User: The target is a winged helix-turn-helix transcriptional regulator from Actinomycetes.

Target sequence: MAEVDVGALDELLRALASPQRRRMLELTWSQERTAGELSEILDLAPASASEHLKVLRKLGLVEMRAEGTFRVYRARPSKVGQLIGLLSENFPEENS

Starting binder: DEEREEIIREFAEWLLRLMRRLAREGEIDLSEDHVKKVLRAAVSRFVPDEVFTKLVEYVLRELR

Predicted starting complex, target first:
Amino acid sequence: MAEVDVGALDELLRALASPQRRRMLELTWSQERTAGELSEILDLAPASASEHLKVLRKLGLVEMRAEGTFRVYRARPSKVGQLIGLLSENFPEENS
Amino acid sequence: DEEREEIIREFAEWLLRLMRRLAREGEIDLSEDHVKKVLRAAVSRFVPDEVFTKLVEYVLRELR
């Protein structure tokens, strides 16, 4: 398993600081959606929705598959949970 | 700044909702200590210690 990169955790936190990306995770948590659907639901320009999805996909927070001529996206709950766990372990709390 | 504190509070609230969902789905353990650790990692460096302490107490009230 690769070592955790603190810079990568910072990128995760910046990605989740965006309300639109947080909403995209919520909207794709239990069902697949196209970029077009996310664009319409969130009132985003298509290019903006595509860029948000690229950020989420690069971090592994969503996965994409082809469905005919469309790309569909789904959040990855197990990966999100893994990254939440790594946040807790890589920023230790002082207890003493 | 009050506006920055509101943005950080909304993010912290979302993180709690996310953790509750993950716990319901069996992906993580949910405890006050785990929530505190996540909030410390995610937000504590952006607010003074006094604000962070109040934020944690506020968020944990929602858990209870």
């Amino acid at each position: 398993m690769a070592e955790v990169d603190v810079g990568a955790l910072d990128e995760l936190l910046r990605a989740l600081a965006s309300p639109q990306r947080r909403r995209m995770l919520e909207l794709t948590w239990s069902q697949e959606r196209t970029a077009g659907e996310l664009s319409e639901i969130l009132d985003l320009a298509p290019a903006s929705a595509s860029e948000h999805l690229k950020v989420l996909r690069k971090l592994g927070l969503v996965e994409m598959r082809a469905e005919g001529t469309f790309r569909v996206y789904r959040a990855r709950p197990s990966k999100v949970g893994q990254l939440i766990g790594l946040l807790s372990e890589n920023f230790p709390e002082e207890n003493s | 700044d009050e506006e920055r504190e509101e943005i950080i509070r909304e993010f912290a609230e979302w993180l709690l909702r996310l953790m509750r969902r993950l716990a319901r789905e069996g992906e993580i353990d949910l405890s006050e200590d785990h929530v505190k650790k996540v909030l410390r990692a995610a937000v504590s460096r952006f607010v003074p210690d006094e604000v962070f302490t109040k934020l944690v107490e506020y968020v944990l009230r929602e858990l209870r």

All structures and binding effects here come from computation rather than measurement. What does the first step, Glu27Arg/Thr53Glu, do?

Advisor: It is predicted to leave affinity about the same. Binder loop residue 27 rests against the target's Pro77 and Ser78 as either glutamate or arginine, suggesting that charge matters little there. Position 53, in helix 3, has no lasting target contact in either form. Elsewhere, binder His34 loses its hydrogen bond to target Ser88. The starting design remains the parent.

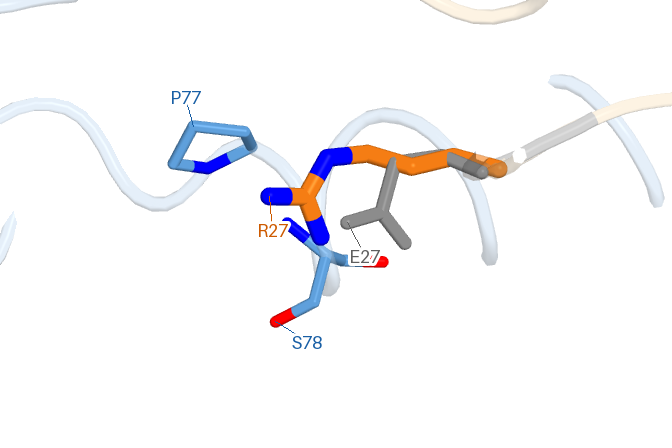
Glu27Arg beside target Pro77 and Ser78, with the old side chain gray, the new one orange and target residues blue. Each close-up shows one of several predicted models, with close polar atoms joined by dashes; the text goes by what most predictions agree on, which may be fewer bonds.

User: What about Glu27Asp/Ala41Leu?

Advisor: This design is far less likely to bind, by the model, and is dropped. In the parent, Ala41 of helix 2 sits against target Leu87 and Phe91. Leucine may be too bulky there, but the variant has no reliable modelled placement, and the shorter side chain at 27 could also contribute.

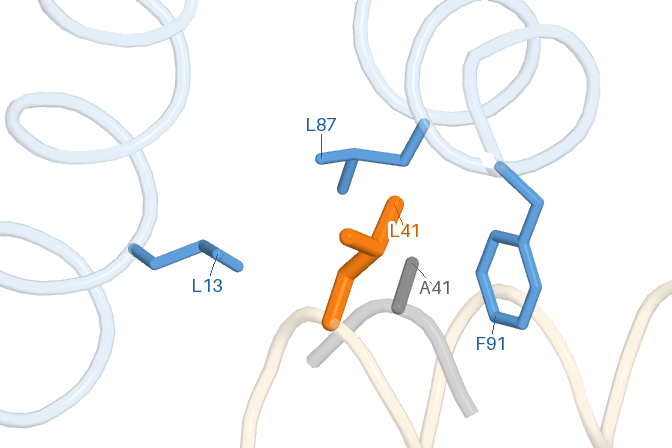
Ala41Leu with target Leu13, Leu87 and Phe91.

User: How does Leu18Met/Glu27Arg/His34Leu fare?

Advisor: It is predicted to stabilize the complex and becomes the parent. In helix 1, Leu18 touches target Trp29, Val80 and Ile84, whereas methionine lies against Glu26 and Trp29. Binder Arg27 stays on target Pro77. In helix 2, His34Leu exchanges a hydrogen bond to target Ser88 for nonpolar contact with Ile84, plausibly shielding that hydrophobic side chain from water. Binder Trp14 and Arg21 also gain hydrogen bonds to the target backbone. No single change can take the credit.

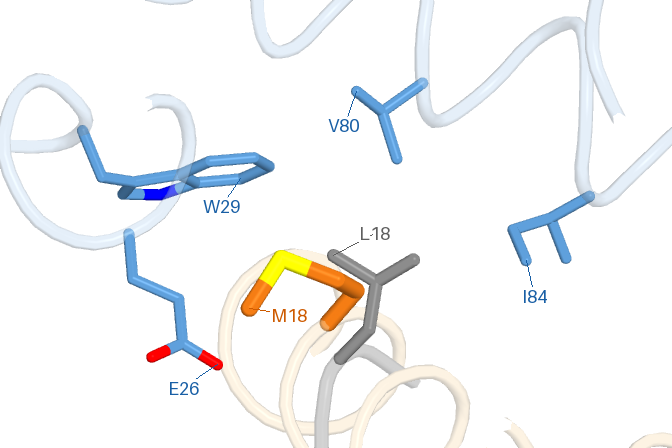
Leu18Met among target Glu26, Trp29, Val80 and Ile84.

User: What happens with Trp14Leu/Ala41Leu?

Advisor: The pair is expected to reduce affinity sharply, so the parent stays. Its Trp14 spans target Leu16, Arg22, Leu25 and Glu26, hydrogen bonding to Glu26 and the Arg22 backbone. Leucine has neither the broad ring nor its hydrogen bond donor. That is a plausible cost, but the new arrangement is uncertain, and Ala41Leu also appears in an earlier unfavorable step.

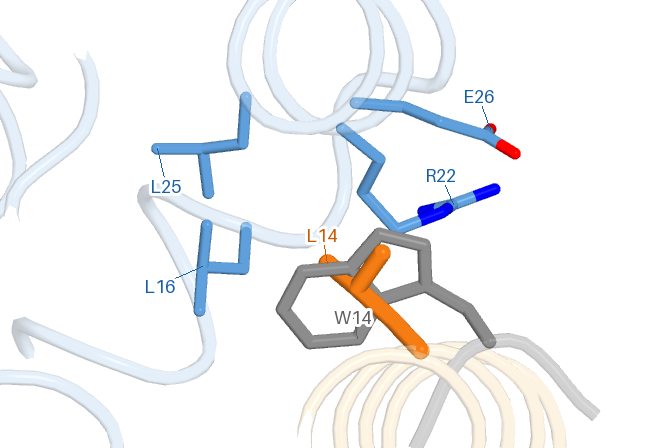
Trp14Leu with target Leu16, Arg22, Leu25 and Glu26.

User: And Phe11Arg/Glu25Gln/Arg27Gly?

Advisor: This step is computed to be strongly unfavorable and is not kept. Binder Phe11 nestles against target Leu13, Leu16 and Arg22. Arginine instead brings a positive charge close to Arg22, probably causing repulsion. The binder also loses Glu25's hydrogen bond to target Trp29, which glutamine only grazes, while Gly27 gives up the contact with target Pro77.

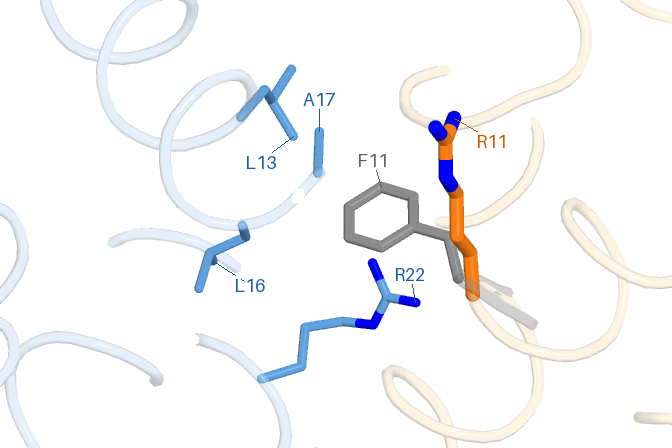
Phe11Arg near target Leu13, Leu16, Ala17 and Arg22.

User: What does Phe11Met/Val38Ile give?

Advisor: A much poorer predicted binder, so the parent stands. Of phenylalanine's target partners, methionine retains only Leu16, suggesting that hydrophobicity alone cannot replace the ring. Binder Ile38 keeps valine's contacts with target Ile84 and Leu87 and adds Ser88, but binder Ala42 loses touch with Leu87. Either change could be responsible.

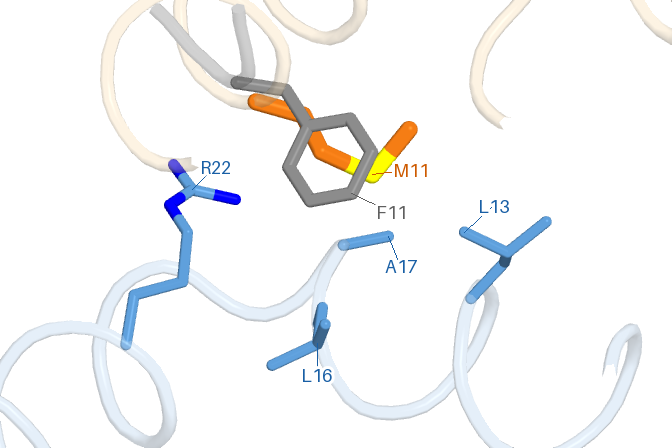
Phe11Met with target Leu13, Leu16, Ala17 and Arg22.

User: How about Glu10Trp/Arg27Asn/Lys37Gln?

Advisor: It is predicted to destabilize the complex greatly and is set aside. In the parent, Glu10 just brushes target Arg22, Arg27 meets target Pro77, and Lys37 lies against target Ser88. The variant cannot be placed with confidence, so contacts do not explain the loss.

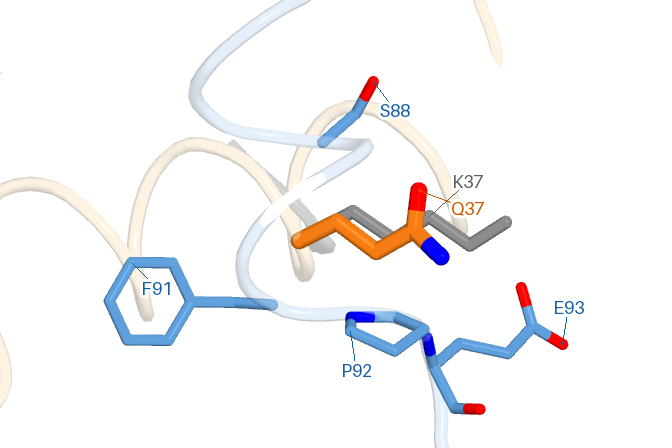
Lys37Gln near target Ser88, Phe91, Pro92 and Glu93.

User: What is the effect of Arg21Val/Lys37Leu?

Advisor: These changes are expected to reduce affinity substantially and are not carried forward. Binder Val21 still touches target Trp29 but lacks arginine's packing and backbone hydrogen bond with target Glu26. Binder Leu37 keeps target Ser88 and adds Phe91. Meanwhile, binder Trp14 loses its bond to the target's Arg22 backbone, and binder Met18 leaves Glu26, so helix 1 may be seated less well.

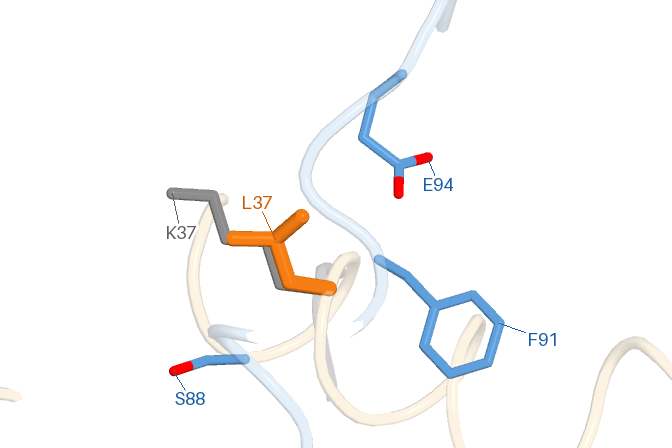
Lys37Leu beside target Ser88, Phe91 and Glu94.

User: And Trp14Tyr/Arg21Lys/Arg27Tyr?

Advisor: By the model, this design is less likely to bind, and the parent is retained. Binder Tyr14 keeps target Leu16, Arg22 and Glu26 but loses Leu25 and tryptophan's hydrogen bonds, so the smaller ring seems only a partial substitute. Binder Lys21 holds target Trp29 but not Glu26, while Tyr27 touches target Ser78 as well as Pro77.

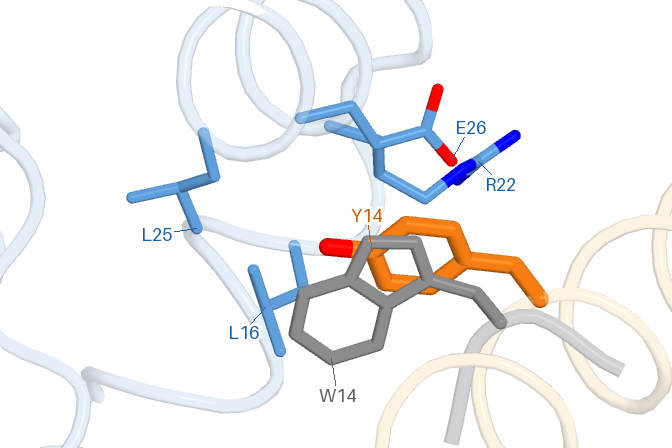
Trp14Tyr among target Leu16, Arg22, Leu25 and Glu26.

User: What comes of Ile8Met/Arg21Leu?

Advisor: This step is expected to enhance affinity, making it the new parent. Binder position 8 has no persistent target contact before or after. Leu21 gives up arginine's interactions with target Glu26 but stays on Trp29, and binder Met18 gains target Val80. Leucine may suit the tryptophan ring, with more reach than valine, though Met8 could contribute indirectly. Arg21's hydrogen bond appears dispensable.

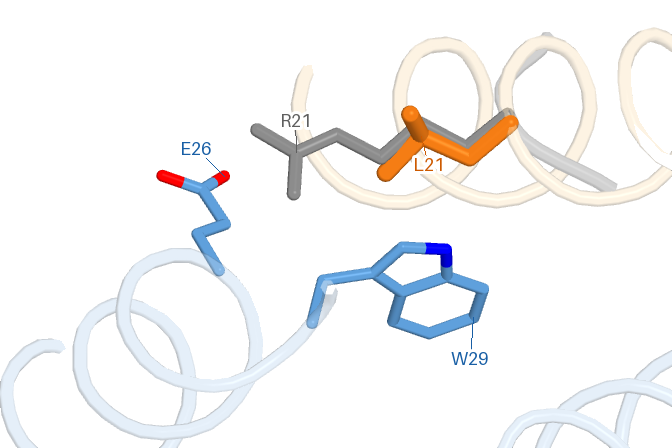
Arg21Leu beside target Glu26 and Trp29.

User: How does Arg4Thr/Lys37Arg compare?

Advisor: It is computed to be roughly neutral, so the parent is unchanged. Neither residue at binder position 4 engages the target steadily. Arg37 preserves lysine's contact with target Ser88 and adds a hydrogen bond to its backbone, with no evident benefit, perhaps because water competes for such bonds.

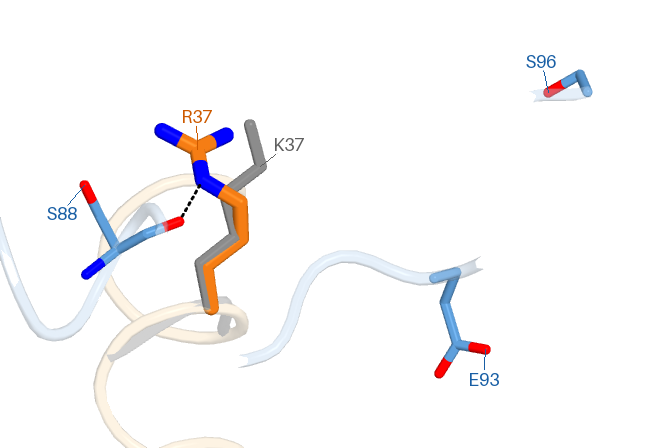
Lys37Arg with target Ser88, Glu93 and Ser96.

User: What about Phe11Leu/Lys37Arg/Phe52Trp?

Advisor: The result is a far poorer predicted binder and is discarded. Binder Leu11 keeps target Leu16 but loses Leu13 and Arg22, just as methionine does. Binder Arg37 still touches target Ser88, and position 52 stays off the interface. Since Lys37Arg is tolerated in the previous step, the missing ring is the likelier cause, although Trp52 might disturb the binder's fold.

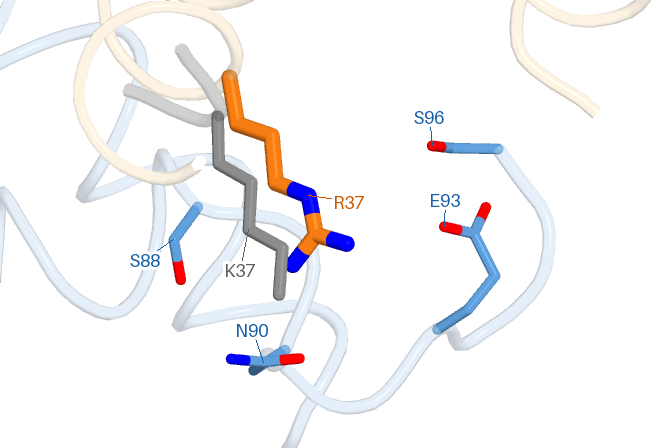
Lys37Arg near target Ser88, Asn90, Glu93 and Ser96.

User: What does Leu15Ile/Leu34Ala do?

Advisor: It is predicted to destabilize the complex markedly, and the parent stays. Binder Leu34 rests on target Ile84, which alanine seems too short to reach. Binder Leu15 only skims target Ile84 and Leu87, and isoleucine has no steady contact. Binder Met18 also loses target Val80. Together, the changes probably leave this hydrophobic surface less well covered.

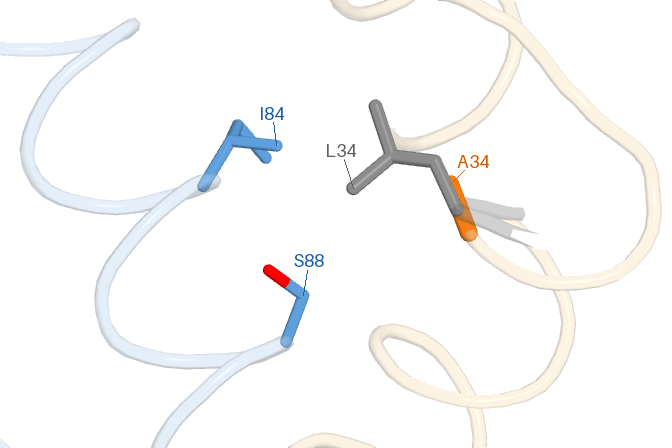
Leu34Ala beside target Ile84 and Ser88.

User: And Met18Tyr/Arg27Val/Val38Leu?

Advisor: Binding is much less likely, by the model, so none is kept. The parent's Met18 fits among target Glu26, Trp29 and Val80, its Arg27 against Pro77, and its Val38 against Ile84, Leu87 and Ser88. A rigid tyrosine or a longer leucine might crowd these sites, but without a trustworthy structure that is conjecture.

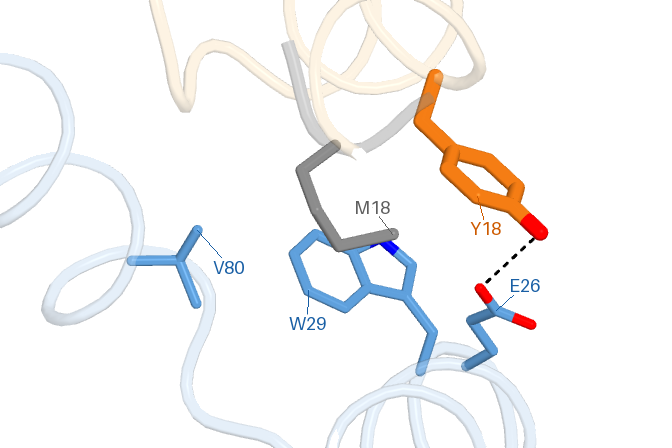
Met18Tyr with target Glu26, Trp29 and Val80.

User: How does Phe11Gln/Leu21Phe/Ala41Trp turn out?

Advisor: The combination is computed to be highly unfavorable and is dropped. Binder Gln11 hydrogen bonds to the target's Leu13 backbone and touches Leu16 and Ala17, but loses the ring's packing against Leu13 and Arg22. Binder Phe21 stays on target Trp29. Trp41 reaches beyond target Leu87 to Leu13 and Phe91, yet binder Val38 loses target Ile84 and binder Trp14 loses its backbone bond. The added bulk may shift the binder out of position.

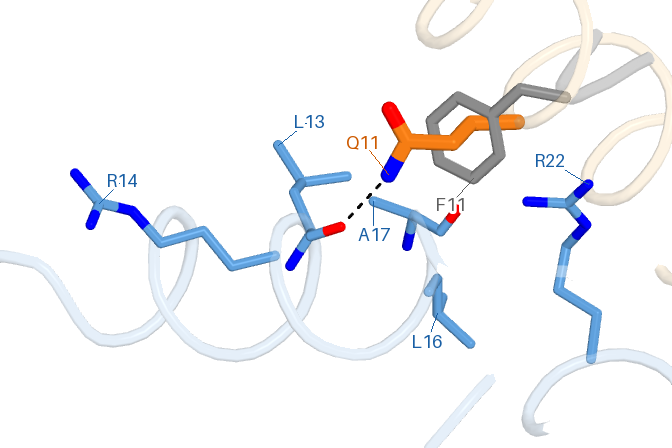
Phe11Gln among target Leu13, Arg14, Leu16, Ala17 and Arg22.

User: What happens with Glu25Ala/Arg27Gln/Ala42Leu?

Advisor: This step is expected to reduce affinity greatly and is not adopted. Binder Ala25 loses glutamate's hydrogen bond and packing with target Trp29, and Gln27 only brushes target Pro77 and Ser78. Binder Leu42, though larger than alanine, makes less contact with target Leu87. Binder Leu22 and Val38 lose target Gly81 and Ile84 respectively, hinting that the helices are nudged apart.

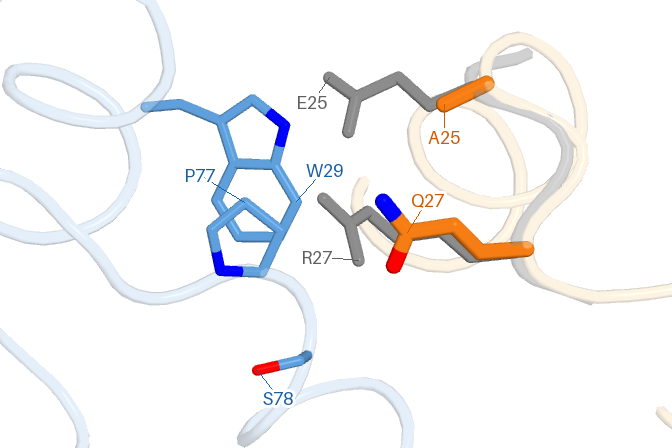
Arg27Gln and Glu25Ala with target Trp29, Pro77 and Ser78.

User: Which design is best overall, and what does this target want from a binder?

Advisor: The best carries Ile8Met/Leu18Met/Arg21Leu/Glu27Arg/His34Leu. It is a far better predicted binder than the starting design, with a confidently modelled interface.

Final sequence: DEEREEIMREFAEWLLRMMRLLAREGRIDLSEDLVKKVLRAAVSRFVPDEVFTKLVEYVLRELR

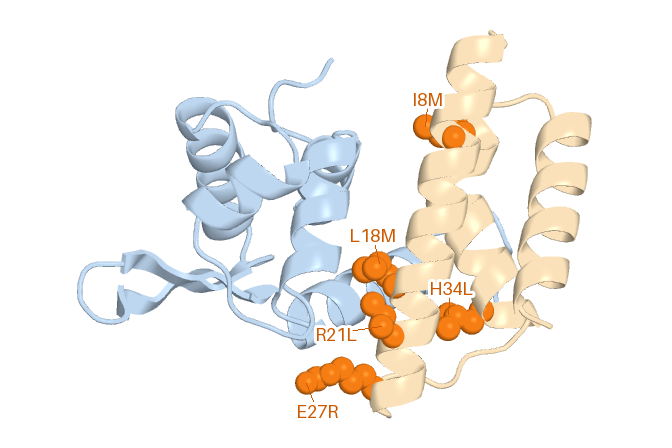
The final complex, with the target pale blue, the binder pale orange and side chains that differ from the start as orange spheres.

The predictions favor a largely hydrophobic face across binder helices 1 and 2, although the changes come in groups, so individual preferences are inferred. On helix 1, they favor phenylalanine at 11 against target Leu13, Leu16 and Arg22, and tryptophan at 14 for broad packing and a hydrogen bond to the Arg22 backbone. The binder's nonpolar Met18, Leu21 and Leu22 gather around target Trp29, with Met19 on target Ile84. Polar support comes from binder Glu25, hydrogen bonded to Trp29, and binder Arg17, in a salt bridge with target Glu26.

On helix 2, they favor aliphatic Leu34 and Val38 over target Ile84, small alanines at 41 and 42 against target Leu87, and lysine or arginine at 37 beside target Ser88. Loop position 27 tolerates glutamate or arginine.

The predictions argue against replacing the rings at 11 and 14, placing positive charge at 11 near target Arg22, trimming 25 or 34 to alanine, and enlarging 38, 41 or 42. A new contact seems worth little when it comes at the cost of the surrounding fit.